# Reshaping an antibody Fv against a Streptomyces oxidoreductase

Our target was a Streptomyces oxidoreductase, possibly just one domain of it: MDDETFPADGDDWPIPPAWMWGCEGCVELYSTMKSLAAEPPPPPGAAEPAEGAGSAQVRLARHIAAEHRAELPAYAGSCTRCVDYQTRTARDRAMGRSTLTTEQLGRQHRARHAFVPHSTVHLL

Our starting antibody Fv was: VH: QVQLVESGGGVVQPGRSLRLSCAASGFSISDAMMHWVRQAPGKGLEWVAVIMLGDSEKSYIESVKGRFTISRDNSKNTLYLQMNSLRVEDTAVYYCALKNFATPDFEFNWGQGTLVTVSS VL: DVVMTQSPLSLAVTLGQPASISCRSTQSLLDSDGRTRLNWFQQRPGQSPRRLIYKASNRASGVPDRFSGSESGTDFTLKISRVEAEDVGLYYCMQNLQYPYTFGQGTKVEIK

Predicted structure:
């Protein structure tokens, strides 16, 4: 997990789409992620929090990919990670390999475009 | 510090209407998932309705669909339940409740309740 | 609708002794983020409910650590390790996995 690379509060966060506000799971995970991203580092010697902003981000992406499949943003040609997932899936299919894992990860990545800043999403 | 105060309950005949209000203080209701929960005399709790953030989703128990409407006015920091075509089985204490997404554990706060009695 | 069934419906406990309340759902309450959508509420006599436990096992802010929640499949348990006089009242489980949200019937806790 790259918690250190996750943007601090106040960066170019997208405005979440309206369907996210109608889902309790989405609102909870988004609120958790934003709250943790805004926290100062823990004091020296303090216990580490049970969950970091990066972990909350991963869970939100999984939730959206599983529960809001019809709402997933399309792959963006300007996002190198989107292109990478499409390329990997096409290669697996051409070679007769299962595409289930790359499609699942690709859906999770597409979900991130709804709630992760544009400046960061291509790294996730 | 969060307070929820219900009002608008009373005694009405079947077929009439009431509007319940829930005035919130100590936070903005725009950050909350808001509920109505009722408790018939001597009975258990029954969830009635919810309104999500930005009025993006409303949901109701089947027995009140088409008769009850949940709404809110963010400028007055107030939740409403419009109850039309009231029935005797709607008799209950009505609580407003909220889940506050601005708190770390998403606090779930309740008002004191307001009594609605539907009788002929 | 998800049906929540509590047992016992009434429980008399000696002060300082443990108490255990069970709740069973007709289906799994595990959501896609790996969290269980089960809550416990307390309603003291003449008062509004307050939340004790969320996500099956997390204590709400200000709830004493003598309260704990656990799960096994579709069975959920609220435990009070040492019952105090202030613990008298009604206890409800509630699922918030899917609409309509539903409560158990309630369990009345009394001191004997």
């Amino acid at each position: 997990m790259d918690d250190e690379t996750f943007p601090a509060d106040g960066d170019d966060w997208p405005i979440p789409p309206a369907w996210m506000w109608g889902c309790e799971g989405c609102v909870e995970l988004y609120s958790t992620m934003k709250s943790l991203a805004a926290e100062p580092p823990p004091p020296p010697g303090a216990a580490e929090p049970a969950e970091g902003a990066g972990s909350a981000q991963v869970r939100l992406a999984r939730h959206i990919a599983a529960e809001h499949r019809a709402e997933l943003p399309a792959y963006a040609g300007s996002c190198t990670r989107c292109v990478d997932y499409q390329t990997r899936t096409a290669r697996d299919r051409a070679m007769g390999r299962s595409t289930l894992t790359t499609e699942q990860l690709g859906r999770q990545h597409r979900a991130r475009h709804a709630f992760v800043p544009h400046s960061t999403v291509h790294l996730l | 510090q969060v307070q929820l105060v219900e009002s608008g309950g009373g005694v009405v005949q079947p077929g009439r209407s009431l509007r319940l209000s829930c005035a919130a203080s100590g936070f903005s209701i725009s950050d909350a998932m808001m509920h109505w929960v009722r408790q018939a005399p001597g009975k258990g709790l029954e969830w009635v309705a919810v309104i999500m953030l930005g009025d993006s989703e409303k949901s109701y128990i089947e027995s009140v669909k088409g008769r009850f409407t949940i709404s809110r006015d963010n400028s007055k920091n107030t939740l409403y339940l419009q109850m039309n075509s009231l029935r005797v089985e709607d008799t209950a204490v009505y609580y407003c409740a909220l889940k506050n997404f601005a708190t770390p554990d998403f606090e779930f706060n309740w008002g004191q309740g307001t009594l609605v009695t539907v009788s002929s | 609708d998800v049906v929540m069934t509590q047992s016992p419906l009434s429980l008399a406990v000696t002060l300082g002794q443990p108490a255990s309340i069970s709740c069973r759902s007709t289906q799994s309450l595990l959501d896609s983020d790996g969290r269980t959508r089960l809550n416990w509420f307390q309603q003291r006599p003449g008062q509004s409910p307050r939340r004790l436990i969320y996500k099956a096992s997390n204590r709400a802010s200000g709830v004493p650590d003598r309260f704990s929640g656990s799960e096994s499949g579709t069975d959920f348990t609220l435990k009070i390790s040492r019952v105090e006089a202030e613990d008298v009242g009604l206890y409800y489980c509630m699922q918030n996995l899917q609409y309509p949200y539903t409560f158990g019937q309630g369990t009345k806790v009394e001191i004997k």

The site was mostly helical, spanning target residues Ala18 to Thr32 and Arg59 to Glu67, with Cys23 and Glu51 in loops. Binder residues carry HC or LC, for heavy or light chain, and unlabelled residues are the target's. Numbering is sequential along each chain, not an antibody scheme.

Every structure and binding effect here came from prediction, not laboratory testing. Each round was compared with the parent, the best design at that point.

## Round 1: HC Phe101 to Ala, LC Asp33 to Asn, LC Asn96 to Asp

HC Phe101, in CDR-H3, lay against Val27 and Glu28. LC Asp33 touched Leu29, and LC Asn96 hydrogen-bonded to Glu24. With these substitutions introduced, predicted affinity fell sharply, and no reliable pose emerged. Losing the ring and placing an acid beside Glu24 were both plausible causes.

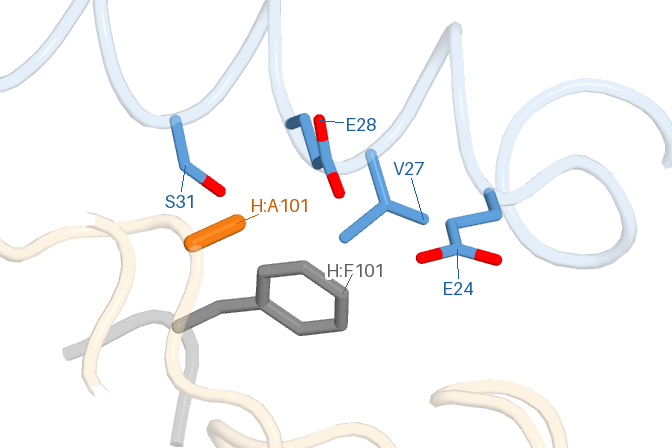
HC Phe101 to Ala near Glu24, Val27, Glu28 and Ser31, with the old side chain gray, the new orange and target residues blue. These views use one predicted model apiece and draw its polar contacts as dashes; the description keeps to bonds found in a majority of the models.

## Round 2: HC Met52 to Ile, LC Arg35 to Gln

HC Met52, in CDR-H2, rested on Trp21, Gly22 and Glu24. LC Arg35, in CDR-L1, formed a salt bridge with Glu51 but sat near positively charged Arg59. With this pair, modelled binding weakened greatly. The complex could not be placed confidently, leaving the cause unresolved.

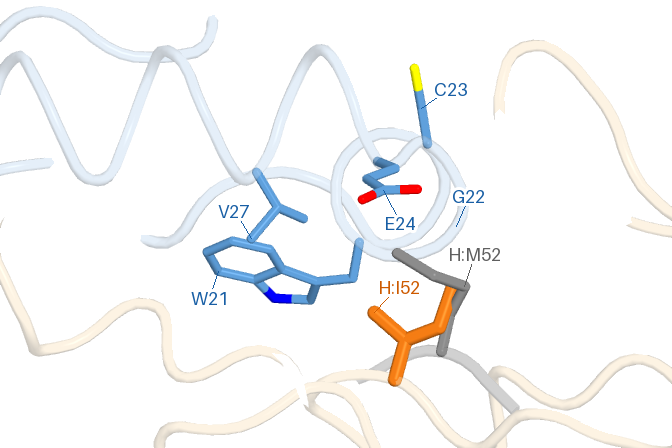
HC Met52 to Ile near Trp21, Gly22, Cys23 and Glu24.

## Round 3: HC Phe106 to Tyr, LC Arg37 to His

HC Phe106 contacted Glu28 and Ser31, while LC Arg37 paired with Glu28. So altered, the binder was predicted to bind far less readily, without a dependable pose. Shorter and mostly neutral, histidine probably could not replace arginine's salt bridge, though tyrosine may also have contributed.

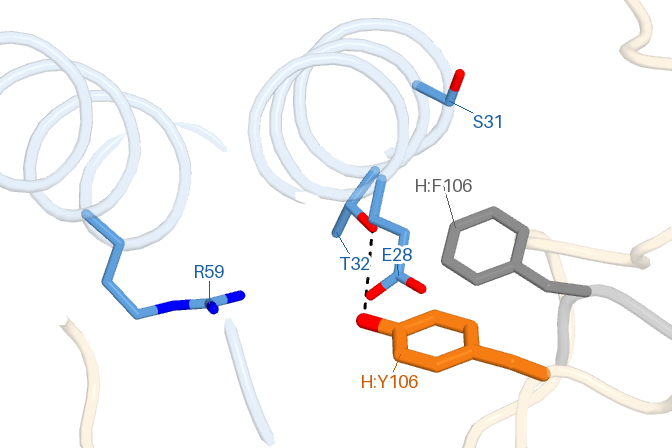
HC Phe106 to Tyr near Glu28, Ser31 and Thr32.

## Round 4: HC Gly54 to Leu

HC Gly54, in CDR-H2, had no consistent target contact. Due to this substitution, the predicted interaction was reinforced, and the variant became the parent. Leucine packed against Ala18, Trp21 and Gly22. Both it and HC Leu53 gained backbone-to-backbone hydrogen bonds with Trp21, and HC Met52 reached Cys23. Covering this nonpolar patch apparently seated the whole loop better.

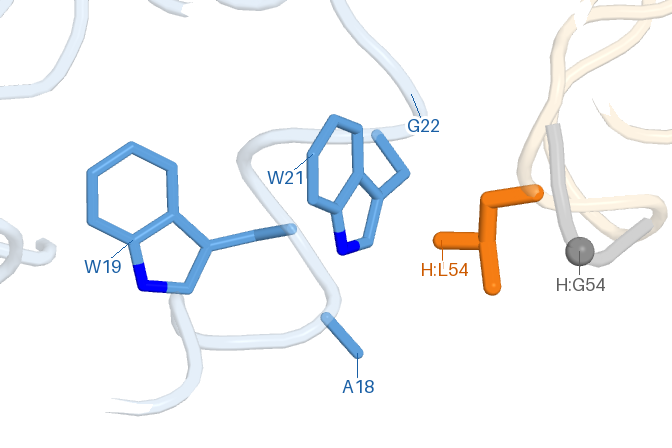
HC Gly54 to Leu near Ala18, Trp19, Trp21 and Gly22.

## Round 5: HC Leu53 to Tyr, HC Glu57 to Asp, HC Lys99 to Arg

HC Leu53 touched Val27 and Trp21, bonding to the latter's backbone. HC Glu57 met Gly22, and HC Lys99 bridged Glu24 and Glu28. Introducing these substitutions lowered predicted binding steeply and left the pose uncertain. Every charge was preserved, so altered size or reach was the likelier problem.

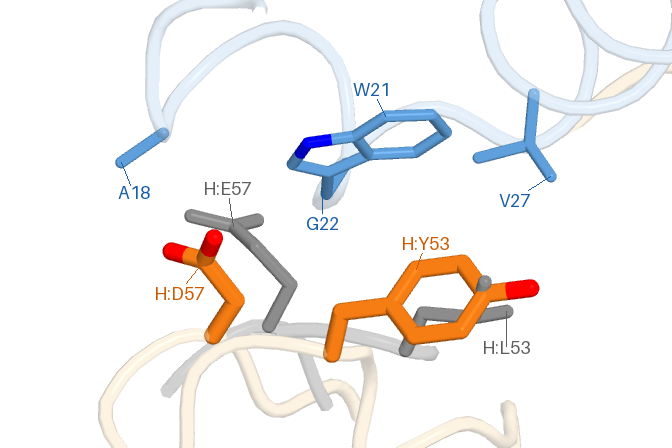
HC Leu53 to Tyr and HC Glu57 to Asp near Ala18, Trp21, Gly22 and Val27.

## Round 6: HC Glu57 to Val, LC Arg35 to Tyr

HC Glu57 still lay on Gly22, and LC Arg35 near Glu51 and Arg59. In this binder, the pair boosted predicted binding, and both were carried forward. Valine kept the Gly22 contact. Tyrosine packed against Leu29 and Arg59 and hydrogen-bonded to Arg59, which LC Asp33 now touched too. Removing repulsion may have helped, but glutamine would also have done that in round 2, so the ring's packing possibly mattered, as might the valine.

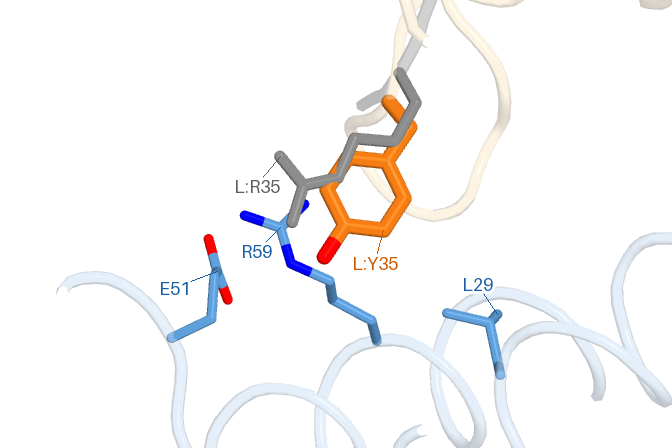
LC Arg35 to Tyr near Leu29, Glu51 and Arg59.

## Round 7: HC Thr103 to Gly, HC Phe106 to His

Within CDR-H3, HC Thr103 made no lasting contact, and HC Phe106 leaned on Glu28. With both substitutions introduced, computed affinity dropped substantially. Histidine retained Glu28, glycine stayed clear, and LC Tyr99 gained a hydrogen bond to Glu24. These contacts did not explain the loss.

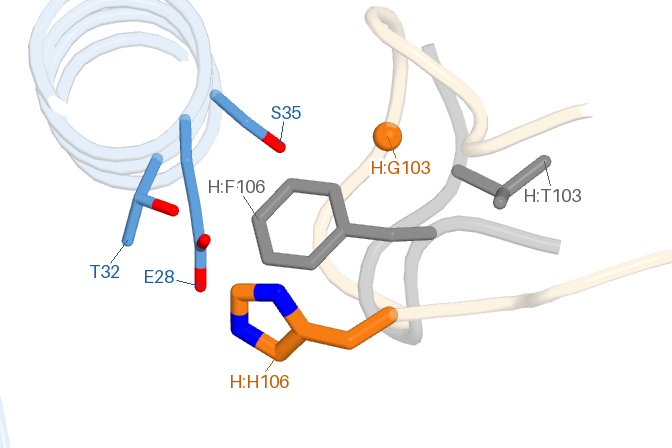
HC Phe106 to His and HC Thr103 to Gly, shown with Glu28, Thr32 and Ser35.

## Round 8: HC Val57 to His, HC Phe101 to Leu, LC Tyr35 to Met

HC Val57 touched Gly22, HC Phe101 covered Glu24, Val27 and Glu28, and LC Tyr35 engaged Leu29 and Arg59. With this trio, predicted binding weakened markedly. Histidine still met Gly22, but leucine held only Val27, methionine merely grazed Arg59, and LC Asp33 lost Arg59. Removing two aromatic rings probably cost too much packing.

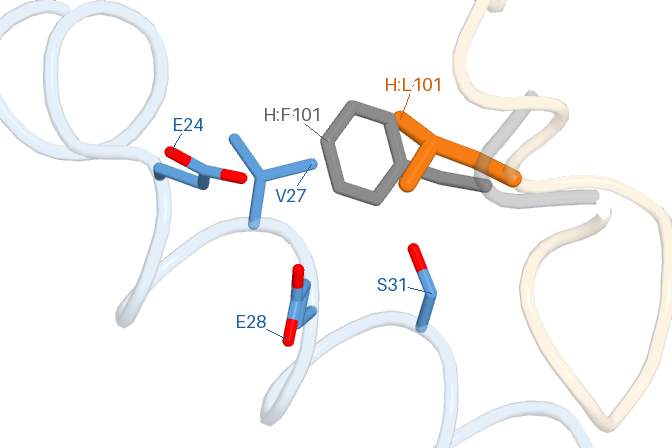
HC Phe101 to Leu near Glu24, Val27, Glu28 and Ser31.

## Round 9: HC Phe106 to His, LC Asp31 to Ser, LC Tyr101 to Arg

HC Phe106 contacted Glu28, LC Asp31 sat near the similarly charged Glu67, and LC Tyr101, in CDR-L3, hydrogen-bonded to Glu24. Carrying these substitutions, the binder was predicted to bind more readily and became the parent.

Histidine kept Glu28 and added a hydrogen bond to Ser31, arginine formed a salt bridge with Glu24, and serine made no steady contact. LC Tyr35 also gained a hydrogen bond to Glu51. Better charge matching was a likely reason, especially since the same histidine had accompanied a loss in round 7, but no substitution was isolated.

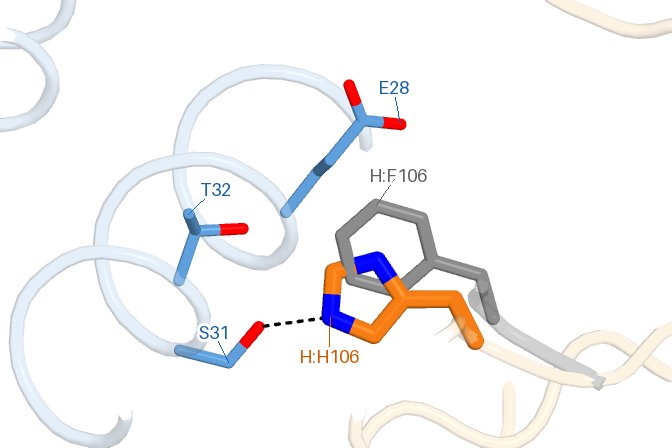
HC Phe106 to His near Glu28, Ser31 and Thr32.

## Round 10: HC Phe101 to Trp, LC Ser32 to Asn

HC Phe101 lay on Val27 and Glu28, and LC Ser32 hydrogen-bonded to Glu67. Due to this pair, the modelled interaction was severely undermined. Those contacts survived, asparagine added Ala66, and LC Tyr99 replaced LC Asn96 in bonding to Glu24. Extra bulk may have shifted the fit, but the contacts gave no clear explanation.

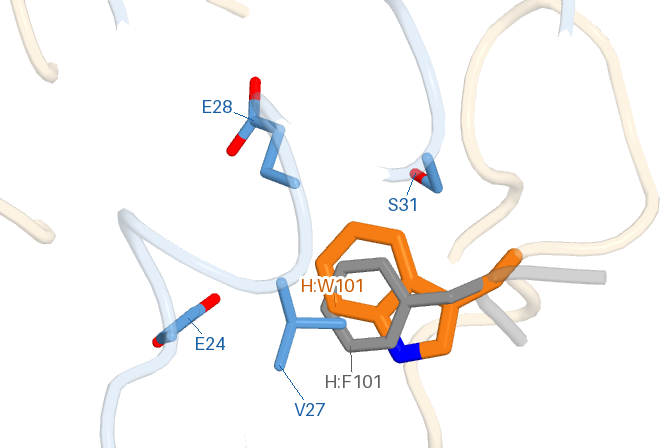
HC Phe101 to Trp near Glu24, Val27, Glu28 and Ser31.

## Round 11: HC Val57 to Gln, LC Lys55 to Asn

HC Val57 rested on Gly22, and LC Lys55, in CDR-L2, paired with Glu28. Introducing these substitutions lowered predicted binding considerably. Glutamine kept Gly22, but asparagine lost touch with the target. HC Met52 lost Cys23, and the hydrogen bonds from HC Leu53 to Trp21 and LC Tyr35 to Arg59 disappeared. Breaking the salt bridge may have loosened both chains.

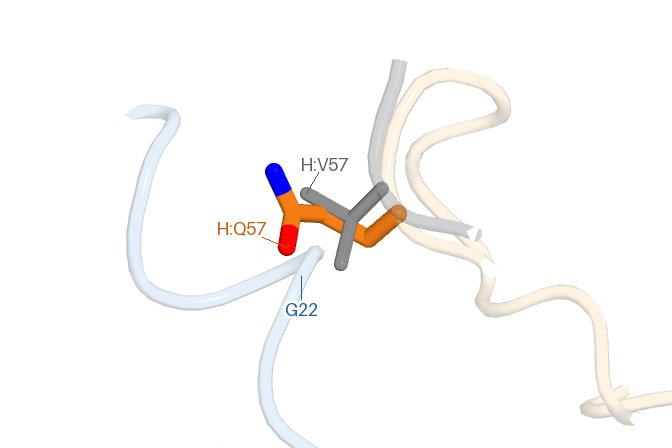
HC Val57 to Gln near Gly22.

## Round 12: HC Phe101 to Asp, LC Ser32 to Arg, LC Asp33 to Tyr

HC Phe101 covered Val27 and Glu28, LC Ser32 bonded to Glu67, and LC Asp33 contacted Leu29 and Arg59. In this binder, the substitutions greatly reduced predicted binding, yielding no trustworthy pose. Aspartate beside Glu28 probably introduced repulsion, and the larger CDR-L1 residues may have crowded the site.

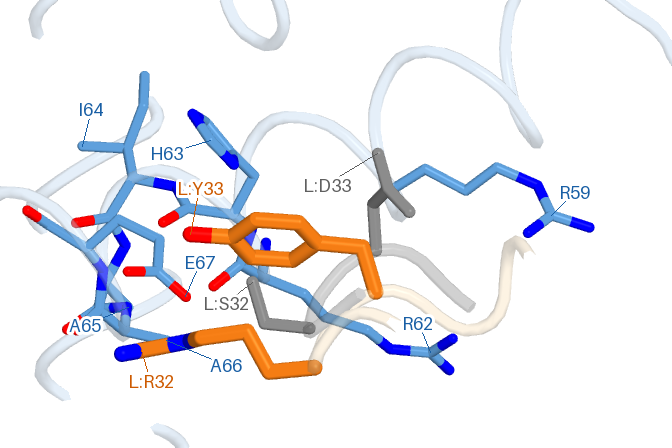
LC Asp33 to Tyr and LC Ser32 to Arg, overlaid on the parent's pose near Arg59, Arg62, His63 and Glu67.

## Round 13: HC Met52 to Val

HC Met52 stretched across Gly22, Cys23 and Glu24. With valine introduced, predicted affinity fell. Only the Gly22 contact remained at this position. A short, branched side chain apparently lacked methionine's reach, which might also have applied to isoleucine in round 2.

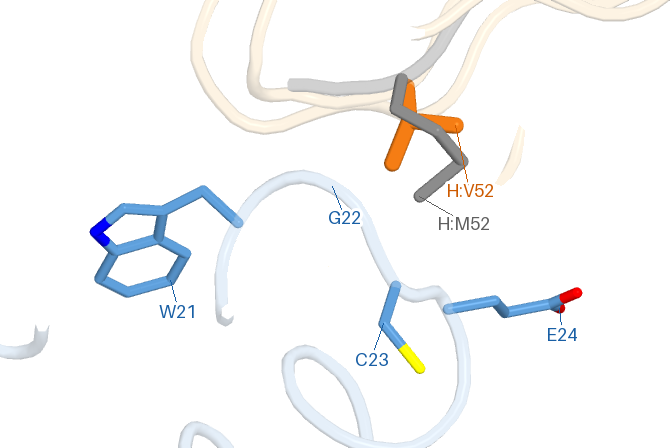
HC Met52 to Val near Trp21, Gly22, Cys23 and Glu24.

## Round 14: HC Thr103 to Gly

HC Thr103 still had no regular target partner. With glycine there, modelled binding held roughly steady, and the parent stayed. Glycine just brushed Ser31, to which HC Phe101 gained a backbone hydrogen bond. The threonine seemed dispensable, at least in this parent.

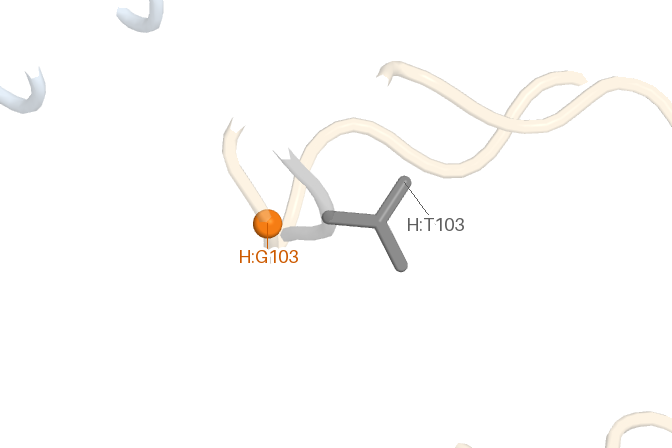
HC Thr103 to Gly, with no target residue close enough to draw.

## What the predictions favored

The best design came from round 9: VH: QVQLVESGGGVVQPGRSLRLSCAASGFSISDAMMHWVRQAPGKGLEWVAVIMLLDSVKSYIESVKGRFTISRDNSKNTLYLQMNSLRVEDTAVYYCALKNFATPDHEFNWGQGTLVTVSS VL: DVVMTQSPLSLAVTLGQPASISCRSTQSLLSSDGYTRLNWFQQRPGQSPRRLIYKASNRASGVPDRFSGSESGTDFTLKISRVEAEDVGLYYCMQNLQYPRTFGQGTKVEIK

It carried HC Leu54, HC Val57, HC His106, LC Ser31, LC Tyr35 and LC Arg101. Its predicted binding was far better than the start's, with moderate confidence in the interface.

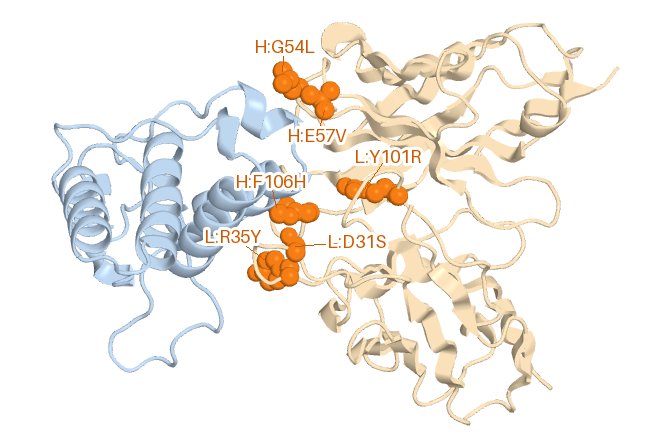
The final complex, with the target pale blue, the binder pale orange and side chains differing from the start as orange spheres.

The predictions favored positive charges around Glu24 and Glu28, supplied by HC Lys99, LC Arg37, LC Lys55 and LC Arg101, with LC Asn96 adding a hydrogen bond. Around Trp21 and Gly22, they favored nonpolar side chains: a long methionine at HC 52, leucines at HC 53 and 54, and valine at HC 57. Phenylalanine at HC 101 suited Val27 and Glu28, while tyrosine at LC 35 offered packing and hydrogen bonds among Leu29, Glu51 and Arg59.

The clearest thing to avoid was shortening HC Met52. Replacing HC Phe101, removing Glu28's positive partners, or adding acids near the two glutamates also looked unfavorable, though each was tested only alongside other substitutions.